Researcher: A lone tryptophan sits among the leucines and phenylalanines of this helical site, on a DUF2605 domain-containing protein from the Terrabacteria group.

The target sequence is: MGDSSSPTPELLQSVLEILLEDFEYWFARSRELLQNDIVSFISDQEQCDLLNPINQAQAELSRSKMLFTATGKQVGIN

The starting design, an 84-residue minibinder, is: MAEALVRIIRRLREAARRLERRGEGGEAFETLLELLDILAYKAVMLQEVISELYGDESAEEEVEEIEELIEEIEEAREEARRAR

Predicted complex (target, then binder):
């Protein structure tokens, strides 16, 4: 079936797209989980300790996704 | 960027674990911890994929490192799930 000895650029690009979608989806869902199901059990400071890294991760992903989507399809996949 | 995501995810996991030990809302924290473990694994894979696509002269070394990291992360996650 998959007899390639190493990953091809097409396989790597597909994995990249899946990973980026997973990261974006889950970080958004983690924020919702925190705000809807966890926030009543923690202080405001503890909520910030959880929310700030989630927001930072989403910002990193958004910036990277724009870069990879704009250039990734041009780099090695036709 | 993927290294930054891994560091952020691990920091989240540490914070969530401390709050989980208090016992309140435990199922929600456990769910968050499980997903963060999976996301940490995916973040390492992302690092290796980005390095392979945009990397320099070490592309072959990076493929081998990706395979090793996947195995190590899978072991670590299985141990974490069993320790619950």

Modeller: That is the target's Trp26, which meets the binder's second helix. Every structure and binding effect here is computed, not measured.

Researcher: What does M1L/L5I do at the binder's N-terminus?

Modeller: It underperforms the starting design in silico. Originally, Met1 lies against the target's Ser64 and Phe68, and Leu5 against its Ala57, Glu60 and Leu61. The variant cannot be placed reliably, so the cause stays unclear.

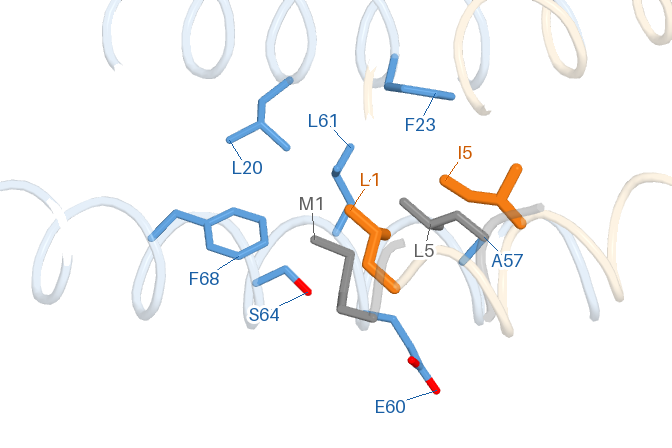
M1L/L5I near target Glu60, Leu61 and Phe68, with old side chains gray, new ones orange and target residues blue. Dashes in these pictures mark polar contacts in a single prediction; some don't hold up in repeat predictions, and the text doesn't count them.

Researcher: And L12K/L39V?

Modeller: The predicted effect is negative, with no dependable arrangement of the complex. Binder Leu12 normally covers target Leu50, Pro53 and Ile54, while Leu39 meets target Phe23 and Trp26. A charge in the first patch and a shorter side chain in the second could both be costly.

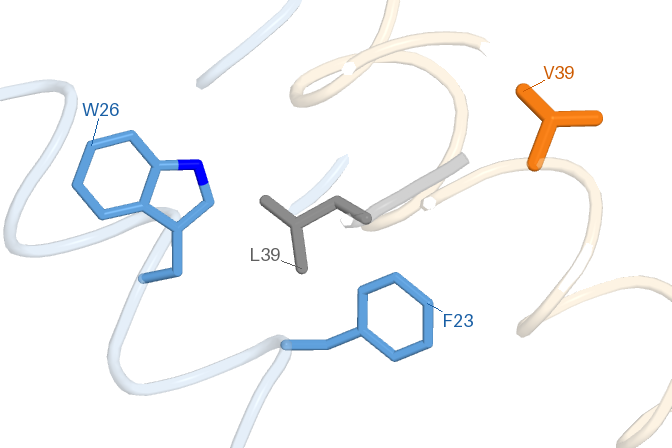
L39V beside target Phe23 and Trp26, with the variant overlaid on the earlier design's pose.

Researcher: How about M45E/V49G, in the second helix?

Modeller: That scores below the starting design, and its placement is uncertain. Met45 had rested on target Leu19, and Val49 on target Leu12 and Leu16. Glutamate probably suits these leucines poorly, while glycine removes a side chain and tends to loosen helices.

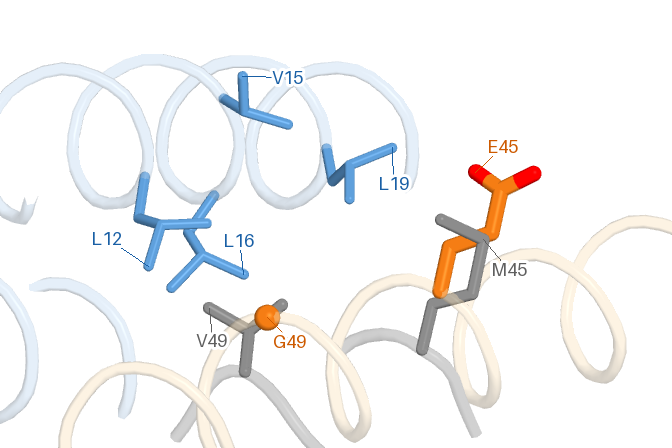
M45E/V49G with target Leu12, Val15, Leu16 and Leu19.

Researcher: What happens with L19N/F29I?

Modeller: It is predicted to diminish binding. The binder's Leu19 had contacted target Ile42, Glu46 and Leu50, and its Phe29 target Ile38. Asparagine may be too polar for that first patch, but there is no trustworthy new pose to confirm this.

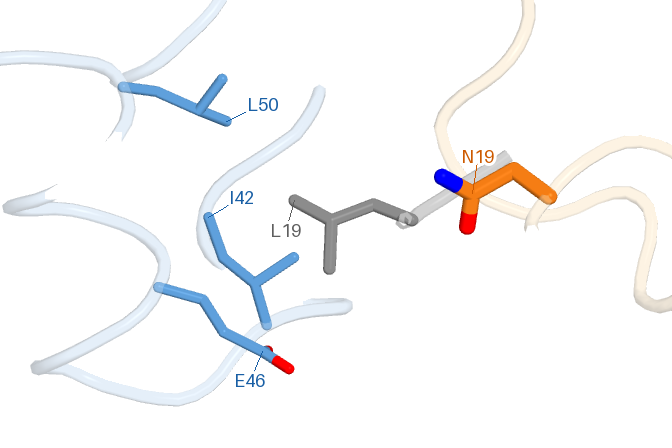
L19N near target Ile42, Glu46 and Leu50, with the variant superimposed on the earlier design's pose.

Researcher: What about L5I/A15E?

Modeller: The pair is predicted to be deleterious, again without a clear pose. Besides altering Leu5, it replaces an alanine that just grazes target Leu50. An acid may be unwelcome there, between the target's Glu46 and Asp49.

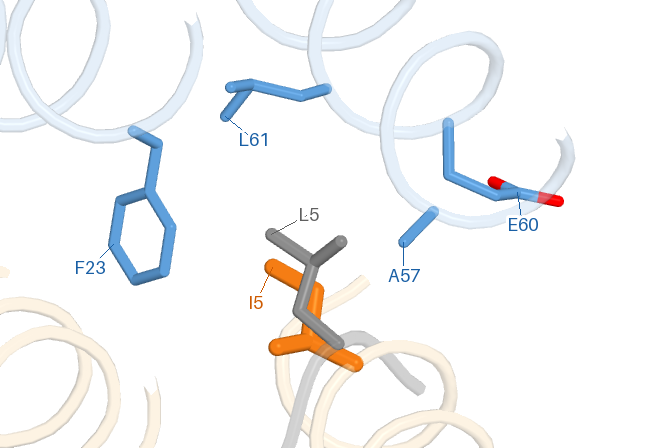
L5I among target Phe23, Ala57, Glu60 and Leu61.

Researcher: And L5I paired with Y54A?

Modeller: That is predicted to be roughly neutral, so the starting design remains the running best. Ile5 keeps target Leu61 but loses Ala57 and Glu60. Where Tyr54 leaned on target Phe68, alanine only brushes Val75 and Gly76. Those lost contacts seem dispensable, and L5I alone is unlikely to explain the earlier setbacks.

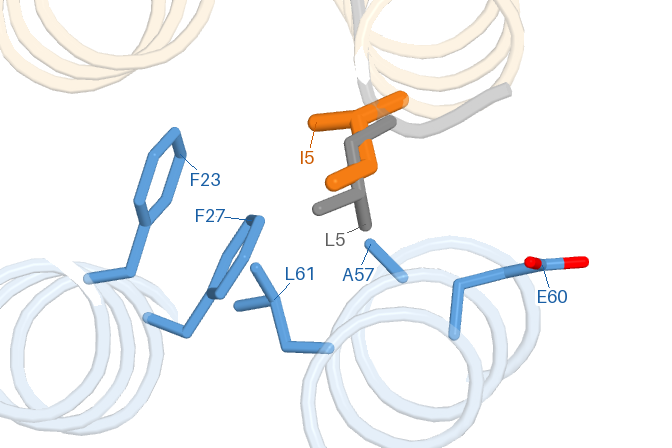
L5I with target Phe23, Phe27, Ala57, Glu60 and Leu61.

Researcher: How does I8M/F29L fare?

Modeller: It outperforms the starting design by a wide margin in silico and becomes the running best. Ile8 lay on target Pro53, Gln56 and Ala57; Met8 keeps Pro53 and reaches Phe27 and Ile54. Leu29 gives up the contact with target Ile38. The pose shifts too, bringing binder Leu5 onto Phe27. Flexible methionine may fit better between the target's helices, although the mutations' contributions cannot be separated.

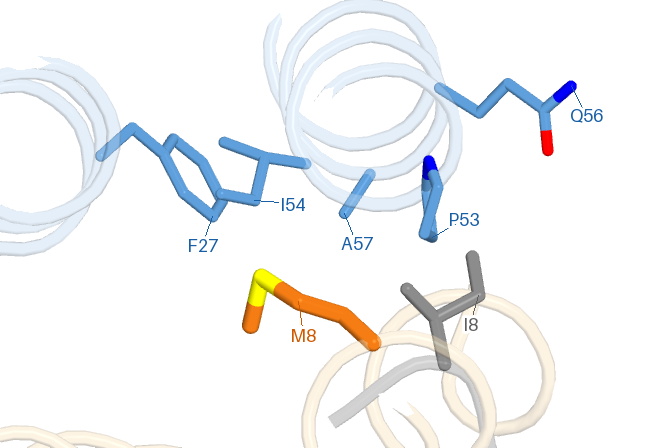
I8M with target Phe27, Pro53, Ile54, Gln56 and Ala57.

Researcher: What does E24K/G25T do in the binder's loop?

Modeller: It scores below the running best. Lys24 retains glutamate's contact with target Phe41 and adds a hydrogen bond to its backbone, while Thr25 loses glycine's faint touch there. Elsewhere, binder Leu5 leaves target Phe27. The loop may need glycine's backbone freedom, which threonine lacks.

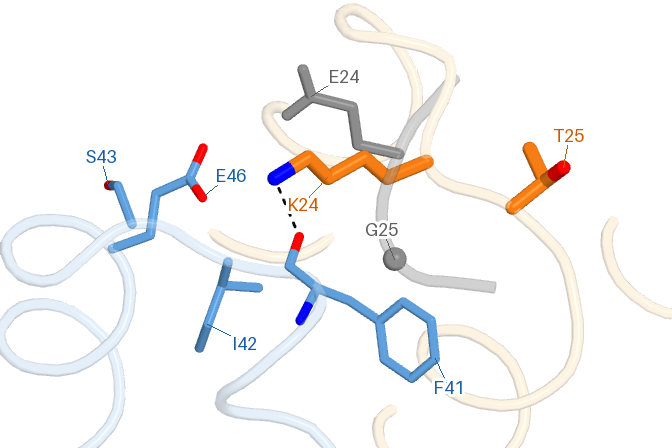
E24K/G25T near target Phe41, Ile42 and Glu46, with the old binder overlaid on the new pose.

Researcher: Suppose we take M1E/A15M/L46Q/E52D?

Modeller: The predicted effect is strongly negative, and no reliable pose emerges. Binder Leu46 had nestled among target Leu19, Leu20, Phe23 and Leu61, so polar glutamine is a plausible culprit. However, the other mutations also alter contacts: Met1 with target Leu61 and Ser64, Ala15 with target Leu50, and Glu52 with target Leu12.

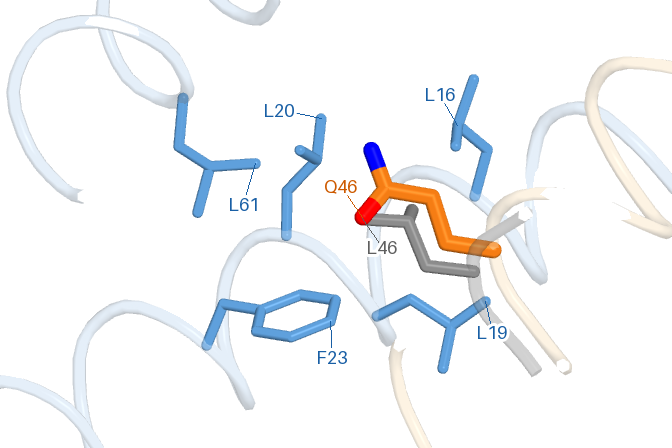
L46Q among target Leu16, Leu19, Leu20, Phe23 and Leu61.

Researcher: And E20A/E24K/L32F/L46Y?

Modeller: This set is predicted to boost binding and becomes the running best. Phe32 keeps leucine's contacts with target Leu33 and Ile38, adding Ser30, Leu50 and Ile54. Tyr46 trades target Leu61 for Leu16 while holding Leu19, Leu20 and Phe23. Lys24 swaps the Phe41 contact for a salt bridge with target Glu46, and position 20 makes no stable contact either way. The rings plausibly fill hydrophobic space better, though no single mutation can take the credit.

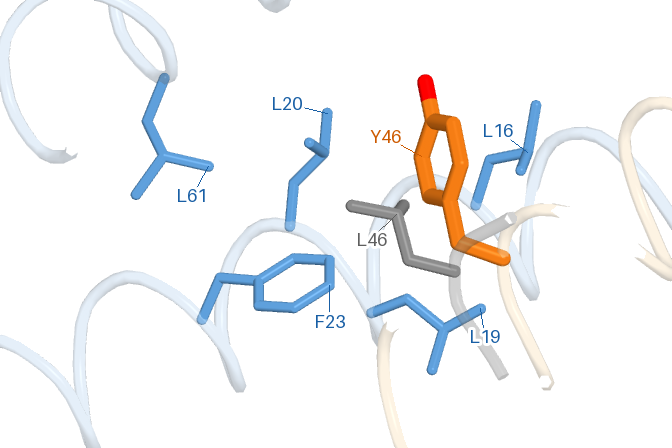
L46Y with target Leu16, Leu19, Leu20, Phe23 and Leu61.

Researcher: What comes of M1L/T31E?

Modeller: It falls far below the running best in silico. Leu1 adds target Leu20 and Leu61 to methionine's contacts with Glu60 and Ser64. Thr31 had touched target Leu33, whereas Glu31 sits near the target's Asp37. Repulsion between the acids may contribute, but M1L could share the blame.

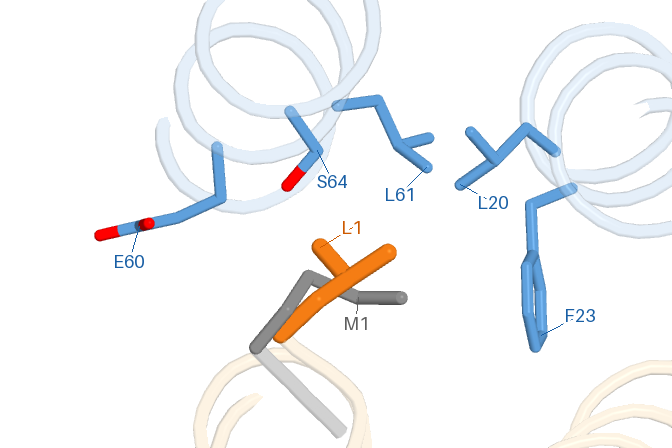
M1L near target Leu20, Glu60, Leu61 and Ser64.

Researcher: How about A15T/L35I?

Modeller: It is predicted to be beneficial, and both mutations carry forward. Thr15 meets target Asp49 and Leu50, as alanine did, and Ile35 meets target Trp26, Arg29 and Ser30, as leucine did. The branched side chains might fit more snugly, but unchanged partners leave the gain unexplained.

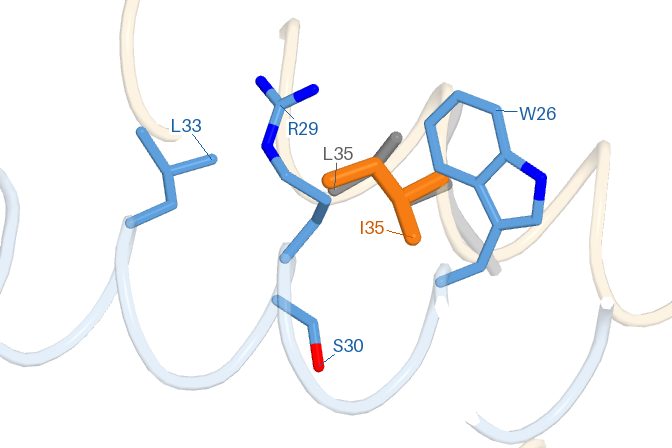
L35I beside target Trp26, Arg29, Ser30 and Leu33.

Researcher: What is the effect of R11T/L19I?

Modeller: It underperforms the running best in silico. Thr11 still touches target Pro53 but loses arginine's hydrogen bond to Gln56, presumably for lack of reach. Ile19 keeps leucine's partners, target Ile42 and Glu46. Either the lost bond or the altered shape could matter.

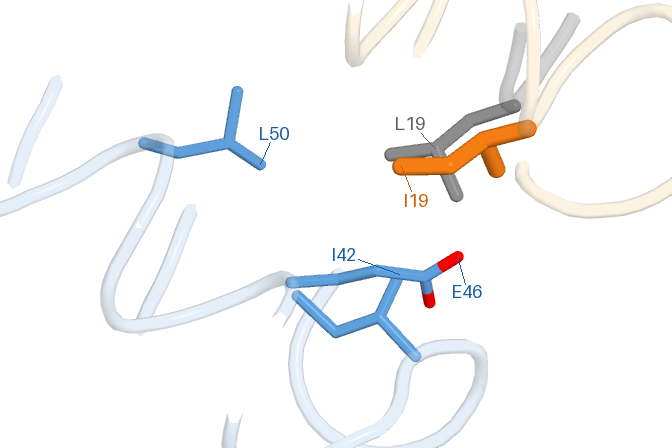
L19I near target Ile42, Glu46 and Leu50.

Researcher: And M8W/L12M, in the first helix?

Modeller: That is predicted to diminish binding sharply. In the running best, Met8 lies on target Pro53, Gln56 and Ala57. Trp8 keeps Pro53, reaches Phe27, Ser30 and Ile54, and hydrogen-bonds to the backbone of Leu50. Met12, however, loses leucine's contacts with target Pro53 and Ile54, retaining only Leu50. The bulky ring may be crowding out its neighbour.

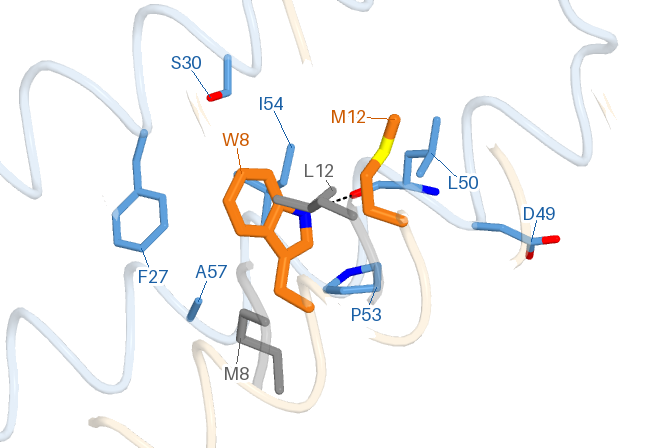
M8W/L12M with target Phe27, Leu50, Pro53 and Ile54.

Researcher: What about combining M1L/L19I?

Modeller: The combination scores far below the running best. Leu1 keeps target Glu60 but exchanges Leu20 for Phe23 and Leu61. Ile19 holds target Ile42 and loses Glu46, while binder Leu5 slips off target Ala57 and Leu61. Both mutations appear only in variants that underperform, which suggests the original residues seat this helix better, though neither is tested alone.

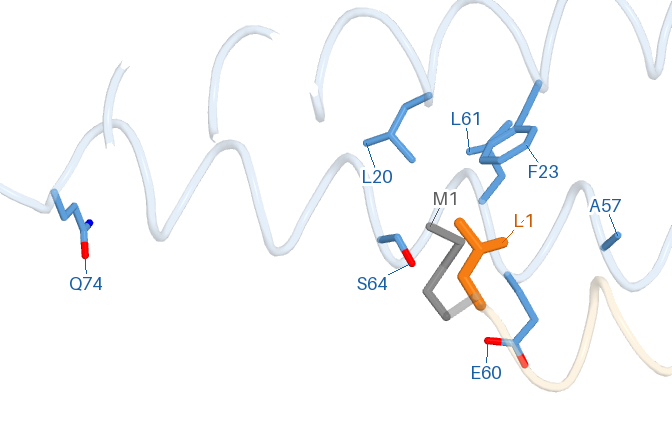
M1L with target Leu20, Phe23, Glu60 and Leu61.

Researcher: How does A28F/I38A/A43M/Y46W do?

Modeller: It is predicted to be strongly deleterious. Phe28 keeps target Ile38 and trades Asp37 for Leu33 and Leu34, while binder Phe32 loses that same isoleucine. The binder's Ala38 still touches target Trp26, Met43 still touches Phe23, and Trp46 keeps tyrosine's partners. Enlarging side chains in an already occupied interface may cause crowding, but the contacts don't pinpoint the cause.

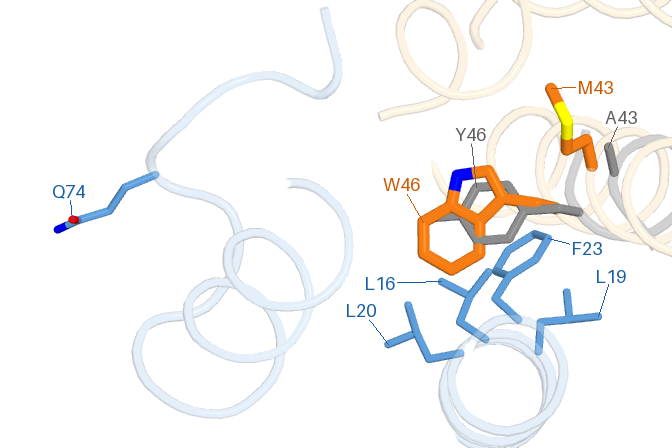
A43M/Y46W near target Leu16, Leu19, Leu20 and Phe23.

Researcher: Which design comes out best overall?

Modeller: The one carrying I8M/A15T/E20A/E24K/F29L/L32F/L35I/L46Y. It scores far above the starting design, with a confidently predicted interface.

Its sequence is: MAEALVRMIRRLRETARRLARRGKGGEALETFLEILDILAYKAVMYQEVISELYGDESAEEEVEEIEELIEEIEEAREEARRAR

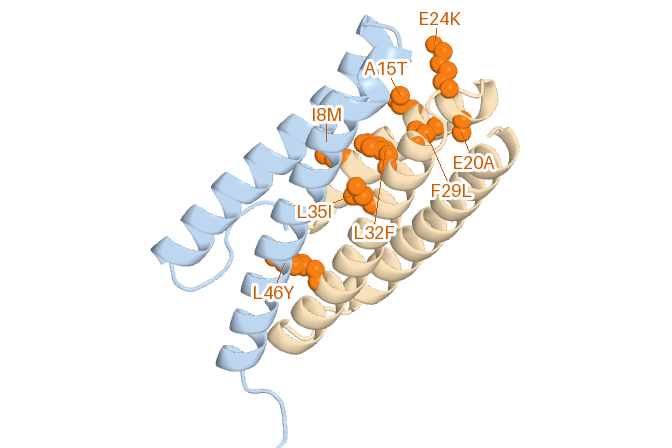
The whole final complex, with the target pale blue, the binder pale orange and side chains that differ from the start as orange spheres.

Researcher: So what does this target want from a binder?

Modeller: The predictions favor two helices presenting well-fitted hydrophobic side chains. On the first, Leu5 covers target Phe23 and Phe27, while flexible Met8 and Leu12 share the surface around Pro53. Position 15 suits something small and uncharged, and leucine remains the choice at 19. On the second, Phe32 spans target Leu33, Ile38, Leu50 and Ile54, and aliphatic residues at 35, 38 and 39 surround Trp26. Tyr46 lies against target Leu16, Leu19, Leu20 and Phe23, with Met45 and Val49 extending the nonpolar strip.

Around the rim, the favored design uses long basic side chains: Arg18 pairs with target Asp49, Arg22 and Lys24 with Glu46, and Lys42 with Asp22, while Arg11 hydrogen-bonds to Gln56.

Because the mutations come in groups, the warnings are tentative. The predictions disfavor charged or polar replacements at binder positions 12, 19 and 45, glutamine at 46, acids at 15 and 31, tryptophan at 8 or 46, and replacing Met1 or Gly25. Extra contacts alone do not ensure better predicted binding.